# Side-chain edits in a minibinder against an AAA+ ATPase domain-containing protein

Target, an AAA+ ATPase domain-containing protein: MNKKLSAMAAQYGGLTITESKCPNCRDFLYVWKAKNQDGTDRCGPTCINKSCGYREMVSKNQKQAILKANEARKKDAINRMLNSSMVTNDDIWTFNFDNYKTIDAETFQAKQMAQEWATKIVDGSTIHAVITGRPGSGKTHLGAAVIQEVMKKSNYKISSSFISYRELLEQLKFAMNDPEARKAITGSLMAEIKKTDFVVIDDLGAELGRMEENNQATSYDVDVLTSLTEARVSKATIFTTNLSSKQLKHAYGERVFSRVMNGTKGNIAVFKNTEDKRRNPV

Starting binder, 67 residues: MLKEKIQKEIDELIKEITFDSDDDDDIFKAFQKIKKSLRQTFSGSVFYIALFLFKKQFFKKLKREDR

Folding the sequences together gives this model.
């Protein structure tokens, strides 16, 4: 088809010829006659010569650039998460909702609640939640699963961290005997937890050892938790604990108990009857 | 002297990092491998100091390679 007939066909199809030429076939490039509401062109200049392949190449390059940007964002988000997290057992990075075992009504309901929390966090809601119950009921698994879900569904735009509370306190207390290193480590650790978009604070009460009837946290440990909860009033946070509400209040006092529990608004998953998953036969 | 020993161990471990472009979890594997080695080499509060220094250097290395 000669250039005159091709130009006429393009004009009937809603395209307008430009002064620019395709770098591949040297035919003129075209734009849509219809423009965006702001008066800009709806697409960049395009080659309508189907035998040329330039339009297909440009579309492929744009798709590749998007995939590269998404992969870079994912890697950066994972690196930040590993930098800001305090984890005893790195197996938690393999925990997700698909591999969470729902062995009874409590585990099924807790999974559903946690999936709802993840959705709300992705939507920008400030979720404060507590997962409580006996050791081995899957609390840590659910906390880690929420992190995985939030990061994936937000396309890695929501920063997340997993914080073992016992590890945090140990690092704050046993930092180097070098005053400069201790000051830097302490400031860096707390600042990262306070600024991260979504944080799971795992295993409140583990630092108290065996729960005998009247164990209480030290004033320093209470001050750490107070500082974190105050800084995170407007930021999504999930706590896990083996402590009941009564034990949590006794161990940390009224002020900390209120700050951990008062913001939950019914976002509390409780394991009362679930058997230890590590010991249960299939 | 202790800090120098820690930094030498970290430098050697980070040099050995390679990423397989076909494996999406290469970052997790590299991090876990080095953390495990540091835990075997250092104990108690020394491990936490080593972990802190490692995390800073690991973060910087990945930022440079993404450029």
């Amino acid at each position: 088809m000669n250039k005159k007939l091709s130009a006429m066909a393009a004009q009937y199809g809603g395209l307008t010829i430009t002064e620019s030429k395709c770098p591949n076939c040297r035919d003129f490039l075209y734009v849509w006659k219809a423009k965006n509401q702001d008066g800009t062109d709806r697409c960049g200049p395009t080659c309508i010569n189907k035998s040329c392949g330039y339009r297909e190449m440009v579309s492929k390059n744009q798709k590749q650039a998007i995939l590269k940007a998404n992969e870079a964002r994912k890697k950066d988000a994972i690196n930040r998460m590993l930098n800001s997290s305090m984890v005893t057992n790195d197996d938690i990075w393999t925990f997700n909702f698909d591999n969470y075992k729902t062995i009874d009504a409590e585990t099924f309901q807790a999974k559903q609640m946690a999936q709802e929390w993840a959705t709300k966090i992705v939507d920008g809601s400030t979720i404060h939640a507590v997962i409580t119950g006996r050791p081995g009921s899957g609390k840590t698994h659910l906390g880690a699963a929420v992190i995985q879900e939030v990061m994936k569904k937000s396309n890695y735009k929501i920063s997340s961290s997993f914080i073992s509370y016992r590890e945090l306190l140990e690092q704050l207390k046993f930092a180097m005997n070098d005053p400069e290193a201790r000051k830097a480590i302490t400031g860096s650790l707390m600042a990262e937890i306070k600024k991260t978009d979504f944080v799971v604070i795992d295993d409140l009460g583990a630092e108290l050892g065996r729960m005998e009837e009247n164990n209480q946290a030290t004033s320093y440990d209470v001050d750490v938790l107070t500082s974190l909860t105050e800084a995170r009033v407007s930021k999504a946070t999930i706590f896990t604990t083996n402590l009941s509400s009564k034990q949590l209040k006794h161990a940390y006092g009224e002020r900390v108990f209120s700050r951990v529990m008062n913001g939950t608004k019914g976002n509390i998953a409780v394991f009362k009857n679930t058997e230890d998953k590590r010991r249960n036969p299939v | 002297m202790l800090k120098e020993k820690i930094q030498k161990e970290i430098d050697e471990l980070i040099k050995e990092i390679t990423f397989d472009s076909d494996d999406d979890d290469d970052i997790f594997k590299a991090f876990q491998k080095i953390k495990k080695s540091l835990r075997q080499t250092f104990s108690g509060s020394v491990f936490y100091i080593a972990l802190f220094l490692f995390k800073k250097q690991f973060f910087k290395k990945l930022k440079r390679e993404d450029r």

The site is mostly helical. In the starting design, binder helix 2 lies against target K75, I78, L82, D90 and W93, while helix 3 runs from target N79 and N83 to the region around E167, F174 and A184. All structures and binding effects described here come from computation rather than experiment. Each variant is compared with the parent, the best design up to that point.

## I27F

Binder I27, in helix 2, rests against target K75 and I78. With phenylalanine there, the modelled interaction gets weaker, and the edit is dropped. No reliable binding pose emerges, so a poor fit of the larger ring is only a possible explanation.

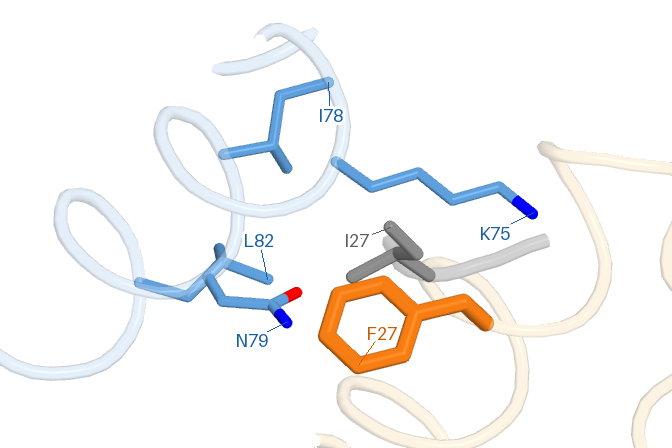
I27F beside target K75, I78, N79 and L82, with the old side chain gray, the new one orange and target residues blue. Dashes in these pictures mark polar contacts in a single prediction; the text counts only contacts that most of the models share.

## D66W

Binder D66, at the end of helix 3, grazes target A72 and K75. Tryptophan leaves the modelled interaction about the same, and the parent stays. The ring lies against target K75, but this peripheral contact apparently adds little.

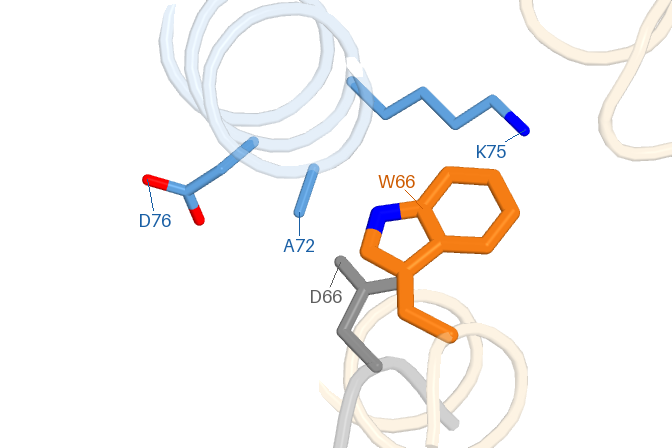
D66W with target A72, K75 and D76.

## F28I

Binder F28, in helix 2, contacts a hydrophobic patch of target I78, M81, L82 and W93. The modelled interaction gets stronger with isoleucine, and this variant becomes the parent. I28 keeps all these partners except M81, and binder D24 now reaches target I78. A smaller side chain may let the helix settle more comfortably.

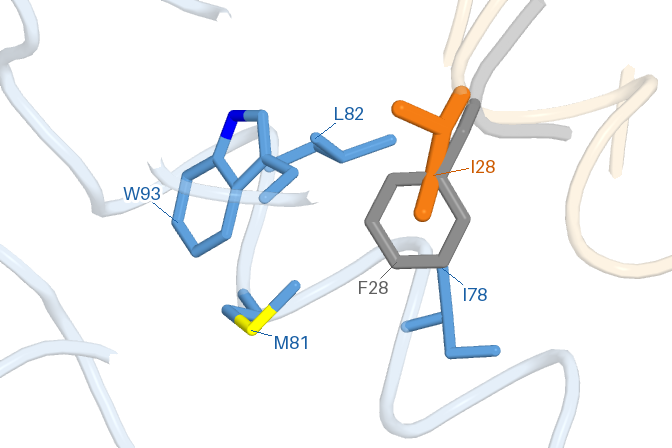
F28I with target I78, M81, L82 and W93.

## F31H, K56R and F59Y

Binder F31, in helix 2, touches target L82. In helix 3, K56 skims target N83, while F59 lies against target N79 and R80 and hydrogen-bonds to N79 through its backbone. Together the edits make the modelled interaction stronger, and all three carry forward.

H31 retains its contact, Y59 adds target N83, and R56 forms a salt bridge with target E180. Elsewhere, binder K3 pairs with target D178, and binder F52 gains target F174 and E180. Charge pairing plausibly helps, although no single edit can be credited.

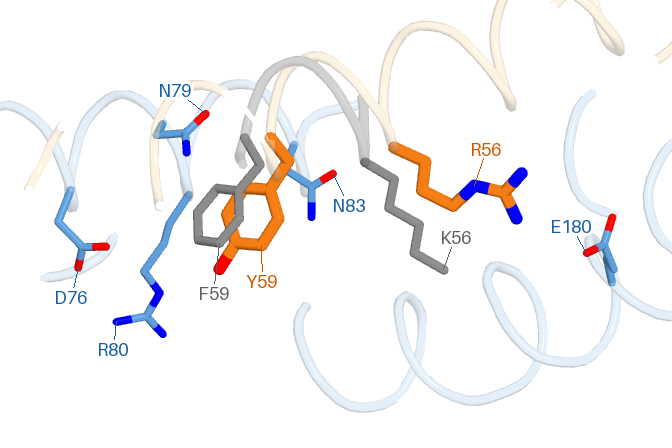
F59Y and K56R with target N79, R80, N83 and E180.

## L62T

Binder L62, in helix 3, leans on target N79. Threonine gives a weaker modelled interaction and is not kept. T62 hydrogen-bonds to the same asparagine, but that bond may not repay the cost of taking both polar groups out of water.

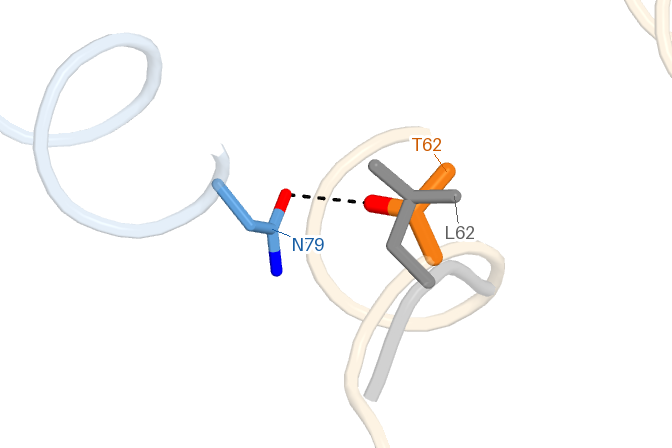
L62T with target N79.

## D22N, F52V and R56K

Binder D22, in a loop, sits near the like-charged target E71. F52, in helix 3, spans target F174, E180, A181, A184 and I185, and R56 pairs with target E180. The modelled interaction becomes far weaker, so the parent stands.

N22 hydrogen-bonds to target K75, but V52 reaches only A184 and K56 has no stable partner. Binder K3 also loses its salt bridges. Lost packing and charge pairing are likely causes, though their shares cannot be separated.

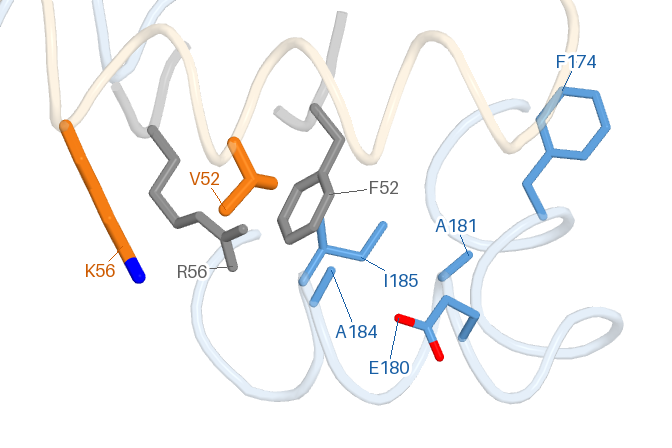
F52V and R56K with target F174, E180, A181, A184 and I185.

## L51M

Binder L51, in helix 3, has only marginal contact with target E167 and Q171. Methionine makes the modelled interaction much weaker and is discarded. M51 makes no lasting target contact. Binder K3 loses target D178, Y48 no longer lies against target E170, and F52 loses target F174. Leucine may therefore help position its neighbours.

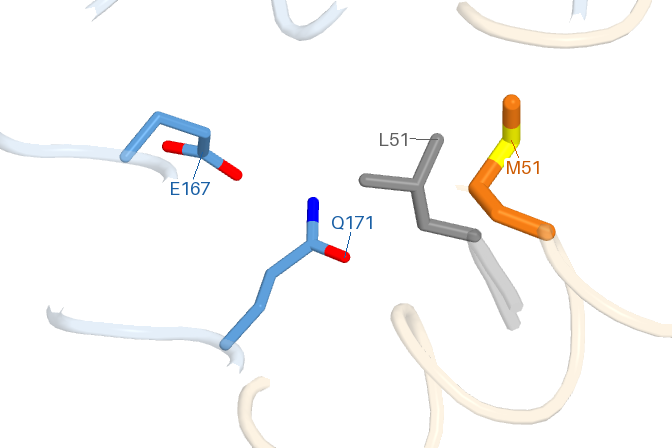
L51M with target E167 and Q171.

## S21Y, D22E and Y48E

In the binder loop, S21 brushes target E71 and K75, and D22 lies near E71. Y48, in helix 3, hydrogen-bonds to target E167 and covers E167, E170, Q171 and F174. The result is a far weaker modelled interaction, and none of the edits is retained.

Y21 gains packing and a backbone hydrogen bond with target K75, which E22 only grazes. E48 hydrogen-bonds to target Q171 but places a negative charge beside E167, and binder F52 and R56 both lose target E180. Replacing a broad ring with a repelling charge is a plausible cause, although the edit is not isolated.

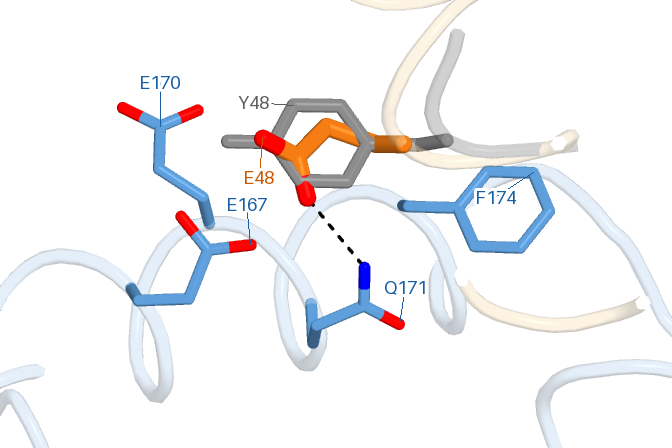
Y48E with target E167, E170, Q171 and F174.

## K3E

Binder K3, in helix 1, forms salt bridges with target D178 and E180. Reversing its charge leaves the modelled interaction far weaker, and lysine stays. E3 finds no steady partner, and binder F52 loses target F174, E180 and A181. A new salt bridge between binder K63 and target D76 does not compensate. The acidic pair probably repels glutamate, loosening the nearby packing.

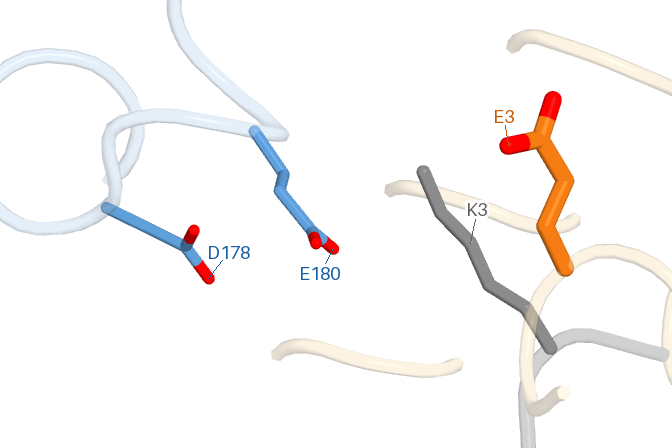
K3E with target D178 and E180.

## S21Y, S45M and L62N

Binder S21 lightly touches target E71 and K75. In helix 3, S45 just reaches target F174, and L62 rests on target N79. The modelled interaction is essentially unchanged, as is the choice of parent. M45 settles against F174, N62 keeps only faint contact with N79, and Y21 has no consistent partner. A gain and a loss may cancel, or each may be small.

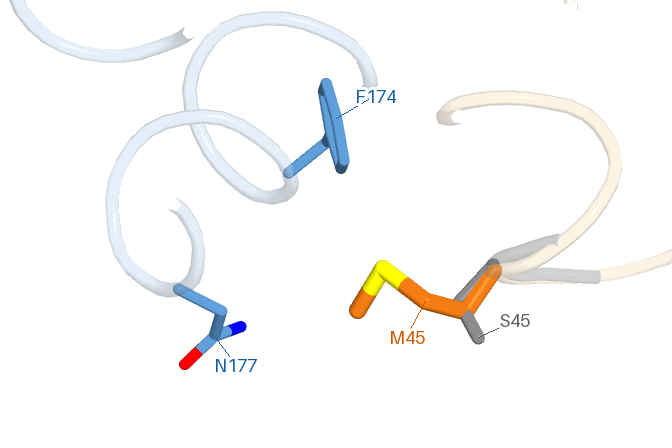
S45M with target F174 and N177.

## L51H

Binder L51 sits at the fringe of target E167 and Q171. With histidine, the modelled interaction gets much weaker, and the edit is set aside. H51 has no persistent target contact, and binder K3, Y48 and F52 lose the same contacts as with methionine. Two chemically different replacements causing similar disruption suggest that leucine's shape supports this part of the interface.

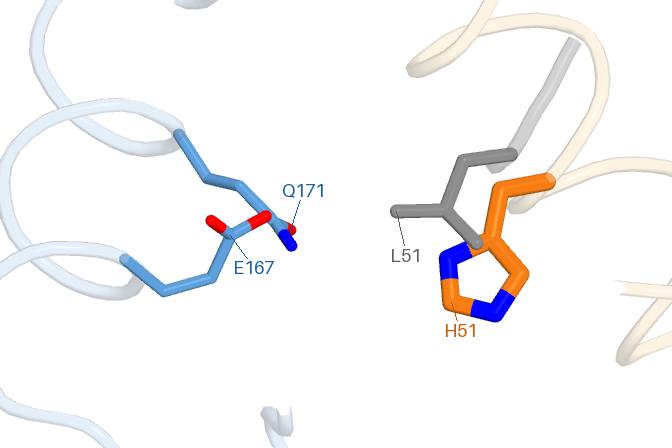
L51H with target E167 and Q171.

## I28V

In the parent, binder I28 touches target I78 and W93. Shortening it to valine makes no clear difference to the modelled interaction, and isoleucine remains. V28 keeps only W93, suggesting that a compact hydrophobic side chain suffices here.

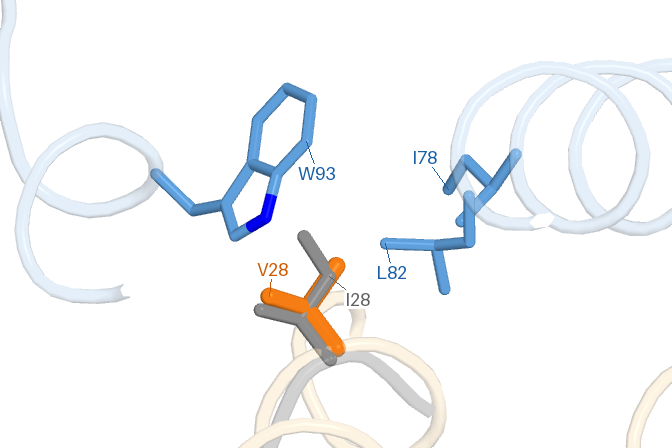
I28V with target I78, L82 and W93.

## K55S

Binder K55, in helix 3, lies along target N83 and hydrogen-bonds to the backbones of target N83 and S85. A much weaker modelled interaction follows, and serine is rejected. The variant cannot be placed on the target with confidence, so its contacts are unknown. Serine is probably too short to reach the backbone carbonyls available to lysine.

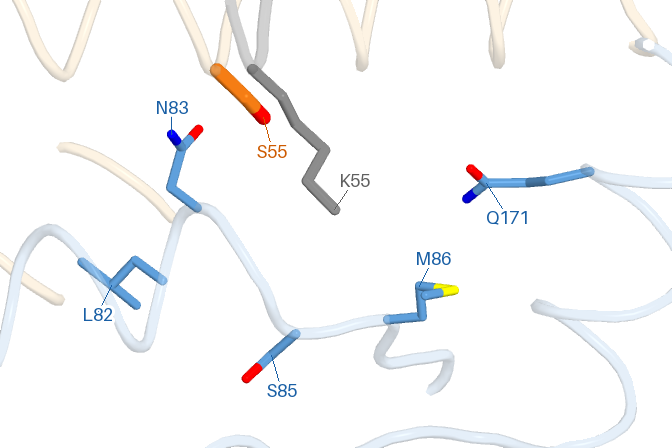
K55S with target L82, N83, S85, M86 and Q171.

## S21G

Binder S21 makes glancing contact with target E71 and K75. The modelled interaction holds about level with glycine, and the parent is retained. G21 still skims K75, so the serine side chain appears to contribute little.

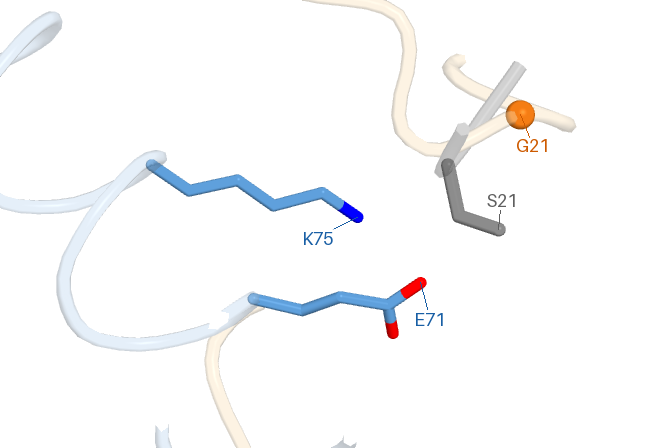
S21G with target E71 and K75.

## D24T

Binder D24, in helix 2, contacts target K74 and I78 and forms a salt bridge with K74. Threonine makes the modelled interaction stronger, and the edit is kept. The salt bridge is gone, but T24 lies against target K74, K75 and I78, and binder S21 gains a backbone hydrogen bond to K75. Threonine's methyl group may suit the isoleucine and the nonpolar stems of the lysines better than a carboxylate does.

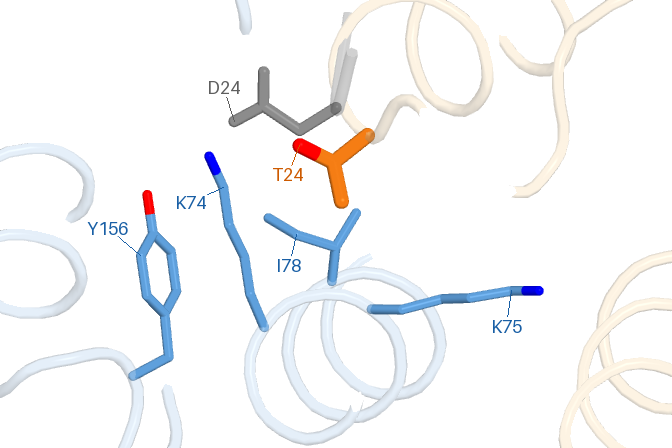
D24T with target K74, K75, I78 and Y156.

## The resulting design

The best design carries D24T, F28I, F31H, K56R and F59Y. Its modelled interaction is far stronger than that of the starting binder, and its interface is predicted with confidence.

Final binder: MLKEKIQKEIDELIKEITFDSDDTDDIIKAHQKIKKSLRQTFSGSVFYIALFLFKRQFYKKLKREDR

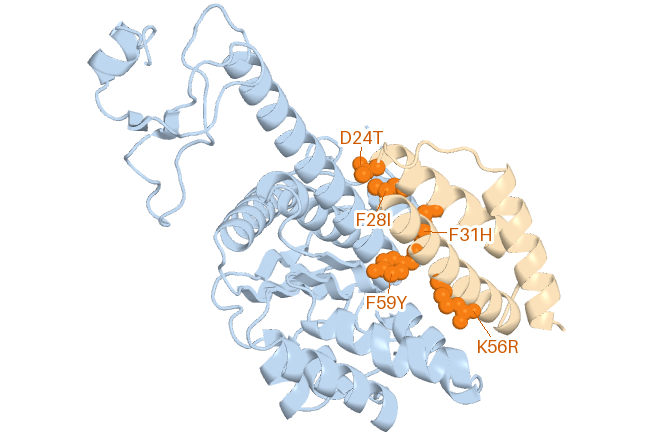
The final complex, with the target pale blue, the binder pale orange and side chains that differ from the start as orange spheres.

## What the target wants

Along binder helix 2, the predictions favor compact side chains facing target K74, K75, I78 and W93: threonine at 24, isoleucine at 27, and isoleucine or valine at 28. Phenylalanine fares worse at both 27 and 28. Binder K35 and K36 pair with target D90 and D91, although neither is varied.

Around target F174, the predictions favor aromatic Y48 and F52, with positive K3 and R56 facing the acidic target residues D178 and E180. Of these, only K3 is tested alone. Binder K55 supplies a long hydrogen-bond donor to the target backbone at N83 and S85, while Y59 and L62 cover target N79. Binder positions 21 and 66 appear tolerant.

The changes to avoid, on these predictions, are a negative charge at binder position 3 and probably 48, a short side chain at 55 and probably 52, threonine at 62, and methionine or histidine in place of L51, despite its sparse direct contact.